Mutating a helical minibinder against a Staphylococcus YwqH-like protein

The target, a YwqH-like family protein from Staphylococcus, or possibly one domain of it: MSNKFAIRQQISQKNSEKIEKNTELTGLNGDLERLENALKDVKSAKDDFNQAKSSYDKTKITDSDWKGETRNKSNKKKQEINSELKNVNQDFENAENDLEDDISKKNKEIKGVENQISKLSHDIKVLEAKL

The starting design, an 84-residue minibinder: MLRSALRAAARQFKILRQFVDDVREAMLRRFDRAEVNAGGPDAPILRGEKDRLDGRFPKIRDFVLEQYRDLLEAQRRERRRRRR

The site ran along two target helices and the loop between them. It offered hydrophobic residues such as F49, Y56, I61, W66, V88 and F92, bordered by acidic ones including D41, D48, E84, D91, D98 and D102. The binder laid both of its helices along this surface. Nothing was measured in the lab: the structures and the effect of each mutation were all computed. Each variant was made from, and compared with, the best design so far, called the baseline.

The takeaway for A to G at position 74, in the binder's second helix, was that predicted binding improved. Both residues only grazed target T70, so the local contacts did not explain the gain, though there were shifts elsewhere, such as binder M27 reaching target F49. The mutation was kept.

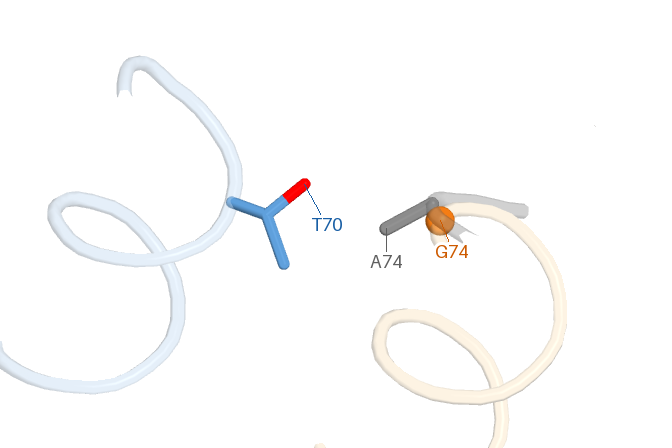
A to G at position 74 near target T70, with the old side chain in gray, the new one in orange and target residues in blue. In every panel, a dashed line is a polar contact in that particular model; the description keeps to bonds found in a majority of the models.

For D to I at position 70, in the same helix, the computed result was a gain over the baseline. The aspartate had hardly engaged the target, whereas the isoleucine rested against target K73 and S74. A branched hydrocarbon can cover the nonpolar stem of a lysine, which may have been worth more than a poorly placed charge. This became the baseline.

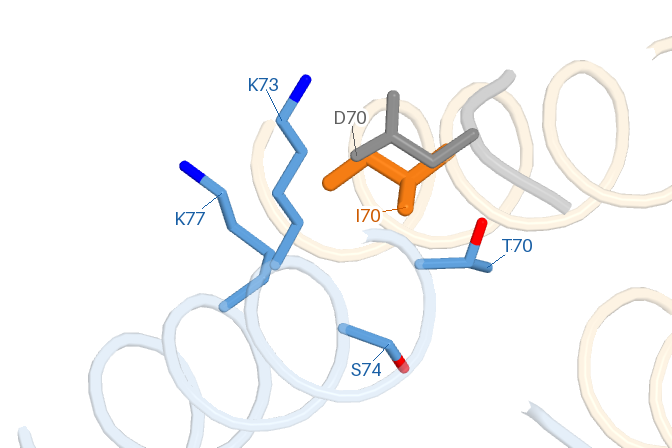
D to I at position 70, with target T70, K73, S74 and K77.

The variant with M to F at position 27, A to K at 38 and I to G at 45 was flagged in the prediction as probably indistinguishable from the baseline. Binder K38 formed a salt bridge with target D102, but F27 drew away from target A45 and F92, and G45 gave up packing against target D98. Gains and losses may have cancelled, and the baseline stayed.

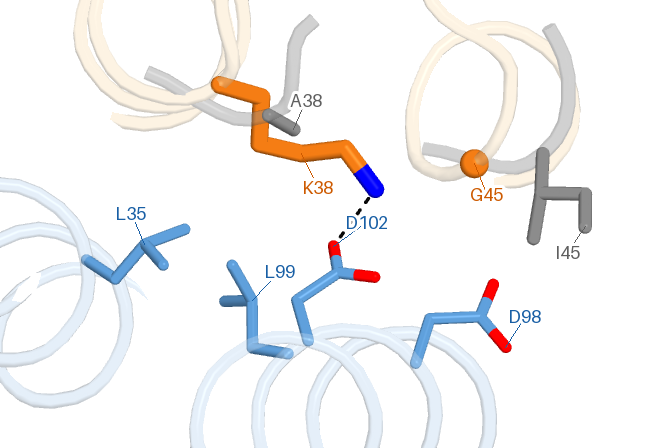
A to K at position 38 and I to G at 45, with target L35, D98, L99 and D102.

Per the model, R to L at position 30, F to L at 63 and L to G at 71 together probably impaired recognition of the target. Position 30 lost its salt bridge to target D41, position 63 no longer reached target E84, and glycine at 71 had no side chain to set against target I61 and W66. Any of these could have mattered, and none of the mutations was kept.

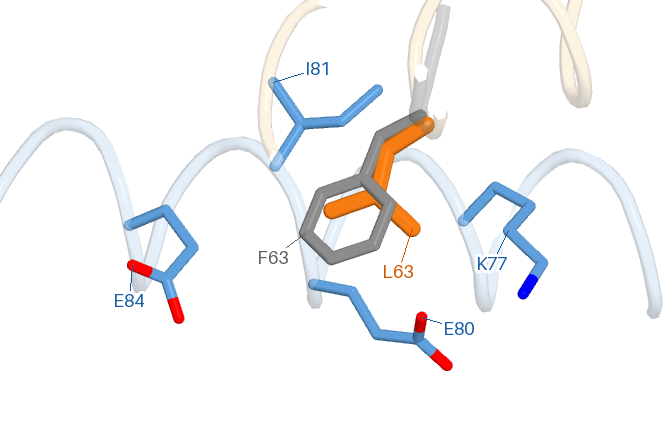
F to L at position 63, with target K77, E80, I81 and E84.

In the modelled complex, A to H at position 9, in the first helix, bound less favorably than the baseline. The alanine had sat against target I61. The histidine found no stable partner, and binder Q12 lost its contact with I61 too, suggesting too little room for a ring. The alanine stayed.

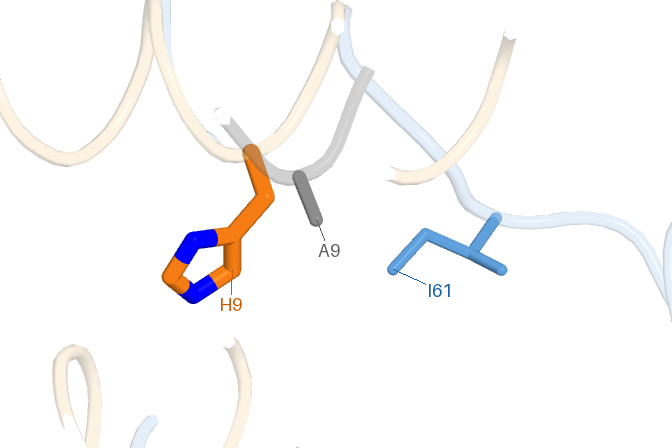
A to H at position 9, beside target I61.

After R to K at position 11, R to S at 30 and F to K at 57, the binder was predicted to bind far more loosely. Binder R30 had paired with target D41, and F57 had leaned on target F49, while R11 was peripheral. The variant could not be placed reliably, so its contacts were unknown. Losing a salt bridge while putting a charge into a hydrophobic contact was a plausible cause, and the set was dropped.

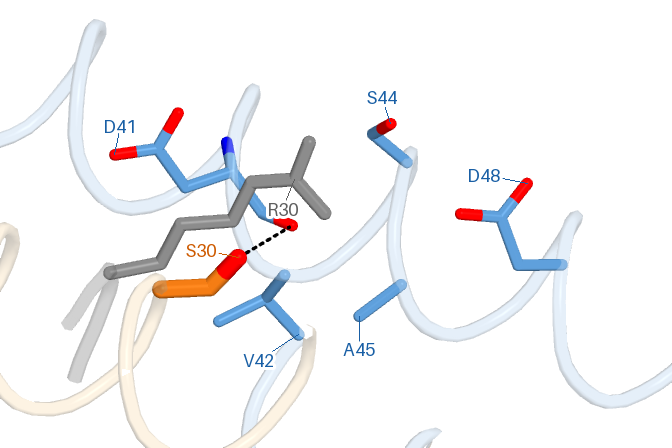
R to S at position 30, with target D41, S44, A45 and D48.

For M to S at position 1, I to R at 45 and R to I at 52, the takeaway was better predicted binding. At the binder's N terminus, S1 made a backbone hydrogen bond to target D65. In the second helix, R45 preserved the packing against target D98 and added salt bridges to D98 and D102, a natural match for that acidic patch. Position 52 only brushed target D91 either way. No single mutation could be credited, and all three were carried forward.

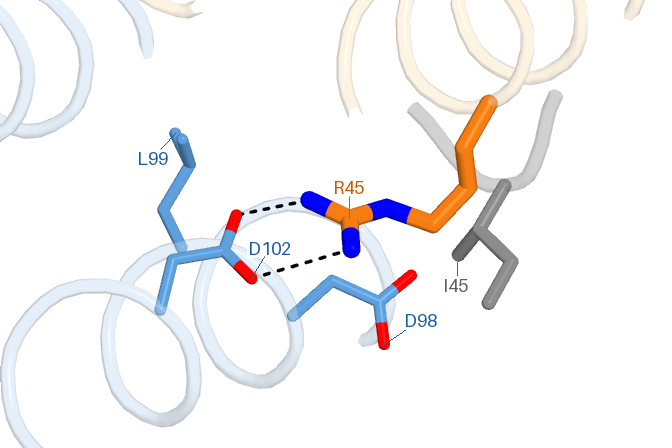
I to R at position 45, with target D98, L99 and D102.

With A to Q at position 5, F to I at 31 and R to N at 45, the computed result was a large loss. Position 5 shifted from target W66 to D65, the isoleucine lost the ring's contacts with target V42 and A95, and the neutral asparagine gave up the salt bridges to target D98 and D102. Packing and charge pairing suffered together, and the variant was discarded.

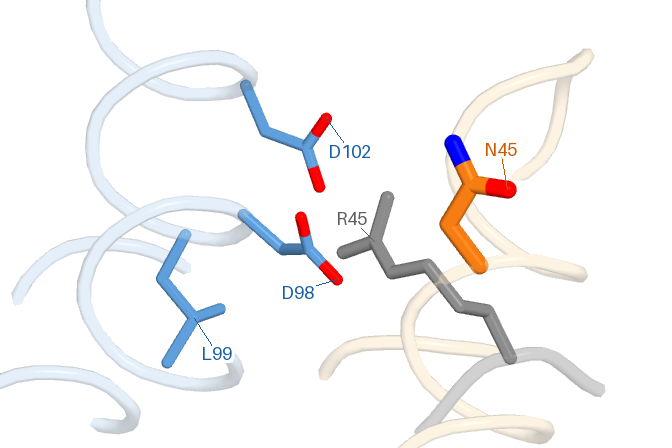
R to N at position 45, with target D98, L99 and D102.

The prediction flagged M to Y at position 27, in the first helix, as probably looser than the baseline. Methionine had touched target A45 and F92, but tyrosine held only A45, and nearby binder R30 lost its salt bridge to target D41. A rigid ring may have fitted less well than a flexible chain, and methionine stayed.

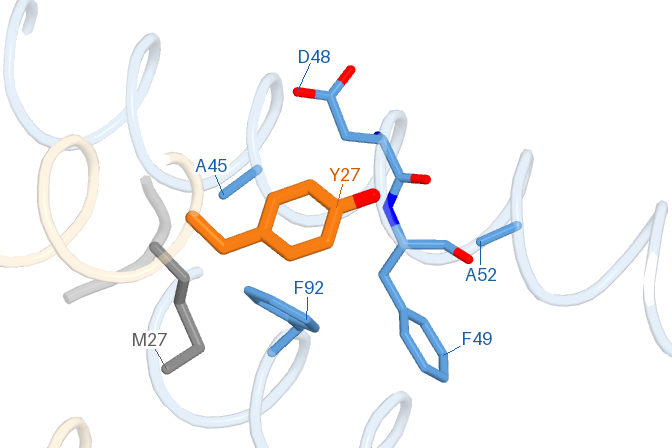
M to Y at position 27, with target A45, F49 and F92.

According to the model, R to G at position 33 probably impaired recognition. This removed a salt bridge from the first helix to target D41 and put nothing in its place. Glycine may also have made the helix less stable. The arginine was retained.

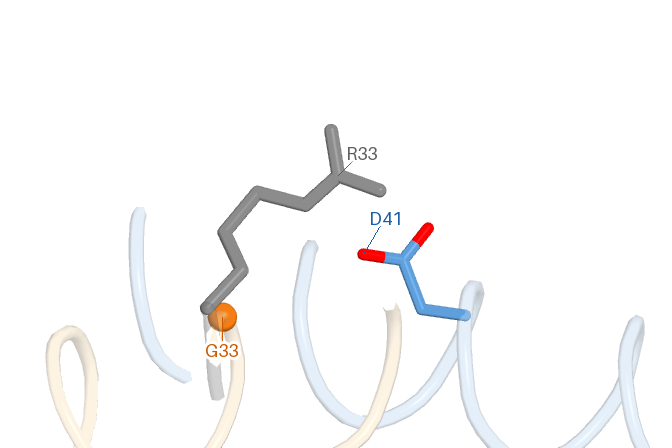
R to G at position 33, beside target D41.

In the computed complex, E to Y at position 66, in the second helix, bound less favorably and was not kept. Both side chains lay against target K77, so packing did little to explain the loss. The negative charge may have been useful beside that lysine.

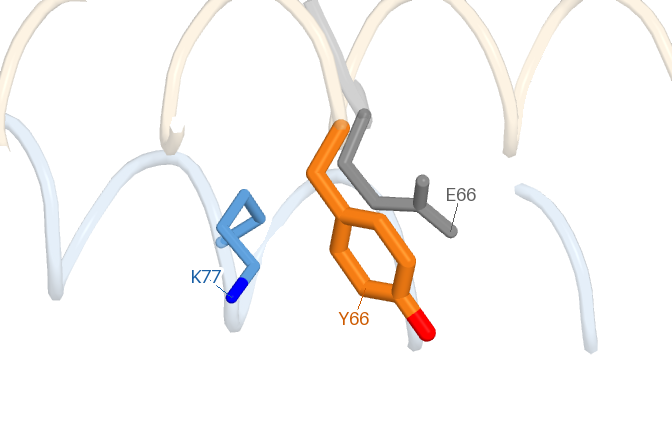
E to Y at position 66, beside target K77.

After L to Y at position 53, binding was expected to be much looser. The leucine, in the second helix, had nestled among target V88, D91 and F92. No trustworthy arrangement emerged for the variant, so it could only be inferred that the larger ring did not fit. Leucine stayed.

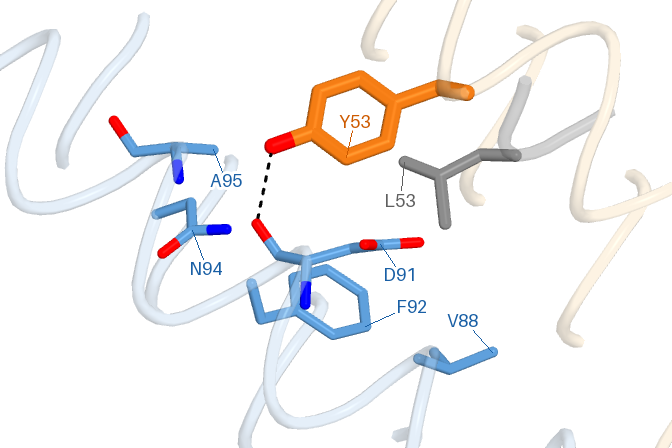
L to Y at position 53, with target V88, D91 and F92.

The takeaway for F to I at position 19, midway along the first helix, was that predicted binding improved. Isoleucine met the same target residues, F49 and A52. Elsewhere binder L16 gained contact with target I81, while binder F57 left target F49. The smaller side chain may have let the helices settle differently, though the contacts gave no clear reason. This became the baseline.

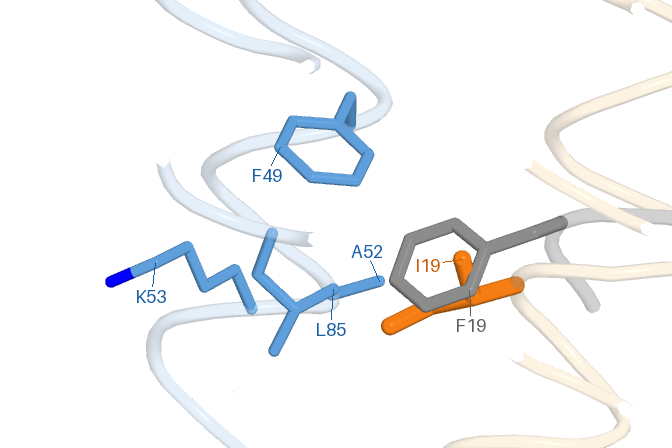
F to I at position 19, with target F49, A52, K53 and L85.

For R to K at position 11, K to R at 59 and E to Q at 66, the predicted result was a loss relative to the baseline. Position 11 remained marginal, R59 gained a salt bridge to target E84, and Q66 gained a hydrogen bond to target K77. These new bonds did not explain the loss. As with tyrosine, position 66 had lost its charge, but that effect was not isolated here. None was kept.

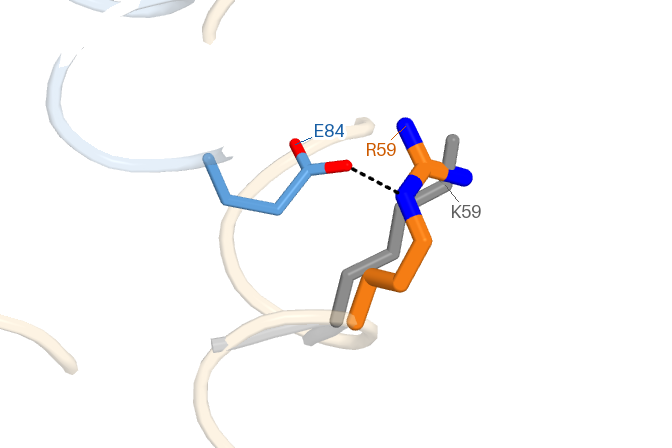
K to R at position 59, beside target E84.

The combination of I to K at position 15, A to G at 26 and L to F at 53 was flagged by the model as probably far looser. Lysine abandoned the isoleucine's contacts with target S55 and Y56, glycine lost a glancing contact with target D48, and phenylalanine no longer met target V88. Binder Q12 also lost its hydrogen bond to the backbone of target T59. The result fitted a dislike of rings at 53 without proving it, and the baseline stood.

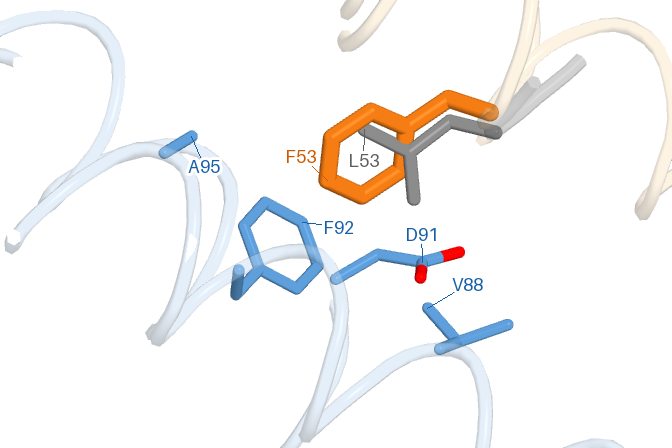
L to F at position 53, with target V88, D91, F92 and A95.

Per the model, R to L at position 30 on its own probably impaired recognition severely. Leucine still lay against target D41 and A45, but lost target S44 and the salt bridge, which in this baseline went to target D48. Every variant lacking this arginine fared worse, suggesting that the spot between two aspartates favored a long, positive side chain. Arginine stayed.

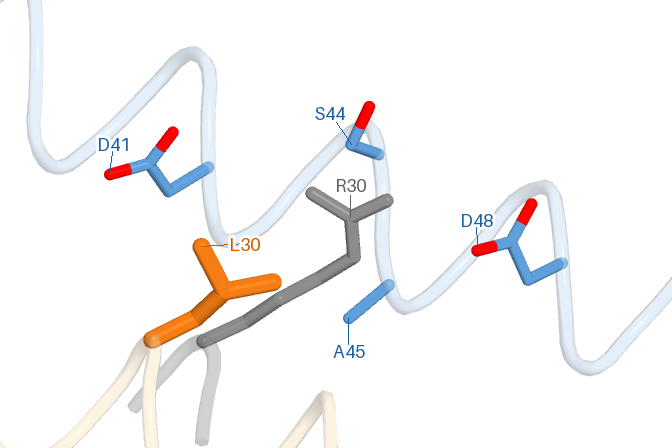
R to L at position 30, with target D41, S44, A45 and D48.

In the modelled complex, A to M at position 34, late in the first helix, bound far less favorably. Either residue touched target A38, but with methionine, binder F31 lost its packing against target A95, as did binder R33 against target D41. The extra bulk probably pushed the helices apart where they approached closely. It was not kept.

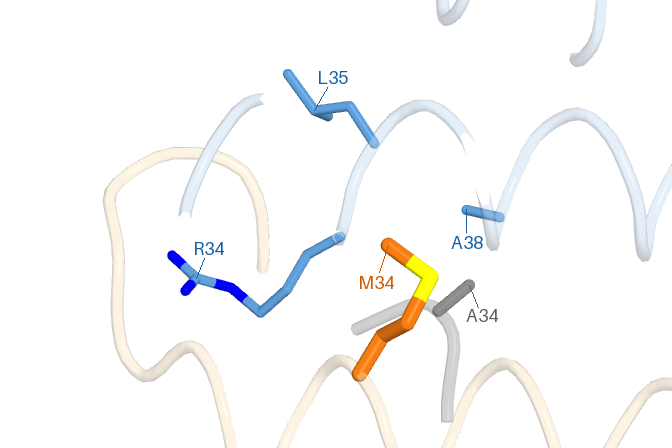
A to M at position 34, with the old binder laid onto the new pose, beside target R34, L35 and A38.

After M to F at position 27 alone, the binder was predicted to bind much more loosely, and methionine stayed. The ring lost target F92 and scarcely reached target A45, echoing the poor fit of tyrosine. The same mutation had been tolerated alongside changes at 38 and 45, so those companions or the earlier baseline may have masked its cost.

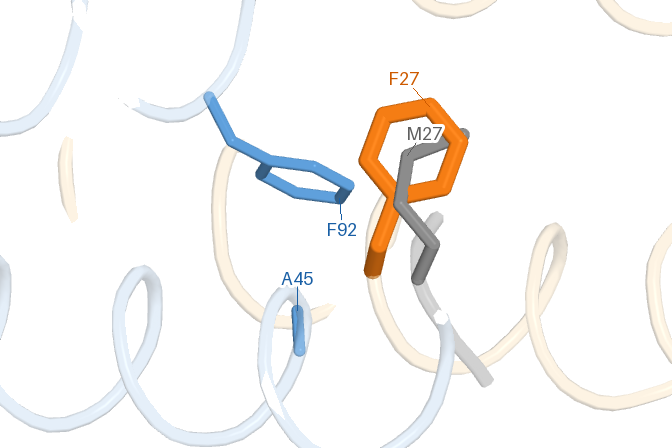
M to F at position 27, with target A45 and F92.

For F to L at position 63 alone, the takeaway was that predicted binding deteriorated. Leucine kept the same target partners, K77, E80 and I81, while distant binder L2 lost target W66. The local contacts did not explain the result, although the broader ring may have covered that surface better. Phenylalanine stayed.

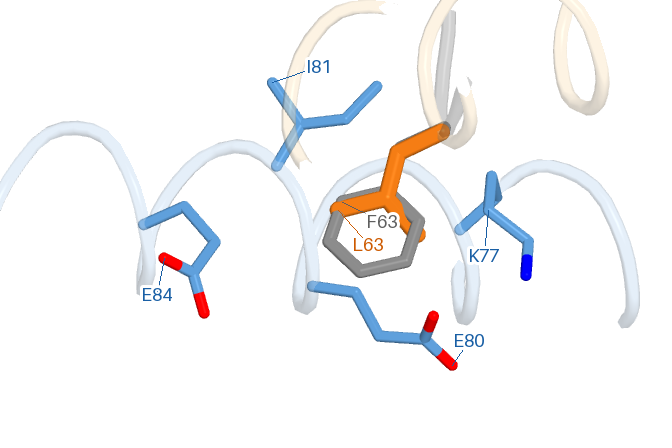
F to L at position 63, with target K77, E80, I81 and E84.

The best design overall was the baseline reached with F to I at position 19, which also carried M to S at 1, I to R at 45, R to I at 52, D to I at 70 and A to G at 74. It was predicted to bind far better than the starting design, with a confidently modelled interface.

Its sequence: SLRSALRAAARQFKILRQIVDDVREAMLRRFDRAEVNAGGPDAPRLRGEKDILDGRFPKIRDFVLEQYRILLEGQRRERRRRRR

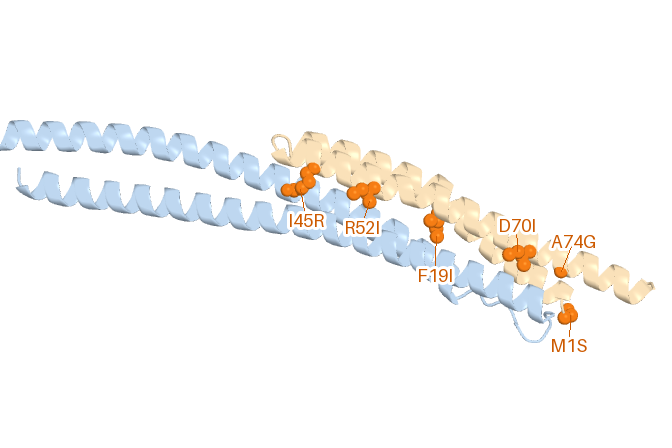
The whole final complex, with the target in pale blue, the binder in pale orange and side chains that differ from the start as orange spheres.

The predictions favored a binder with a closely fitted hydrophobic center: isoleucine at 19 against target F49 and A52, flexible methionine at 27 against target A45 and F92, leucine at 53 against target V88 and F92, and small alanine at 34 opposite target A38. Farther along, they preferred phenylalanine at 63 and isoleucine at 70. Binder I15, F31 and L71 also supplied packing, though they were changed only in combinations.

Around that center, the predictions favored complementary charge: arginines at 30 and 33 for target D48 and D41, probably arginine at 45 for target D98 and D102, and probably glutamate at 66 beside target K77. They disfavored aromatic rings at 27 and 53, bulk at 34, and removal of the positive charges facing the target's aspartates.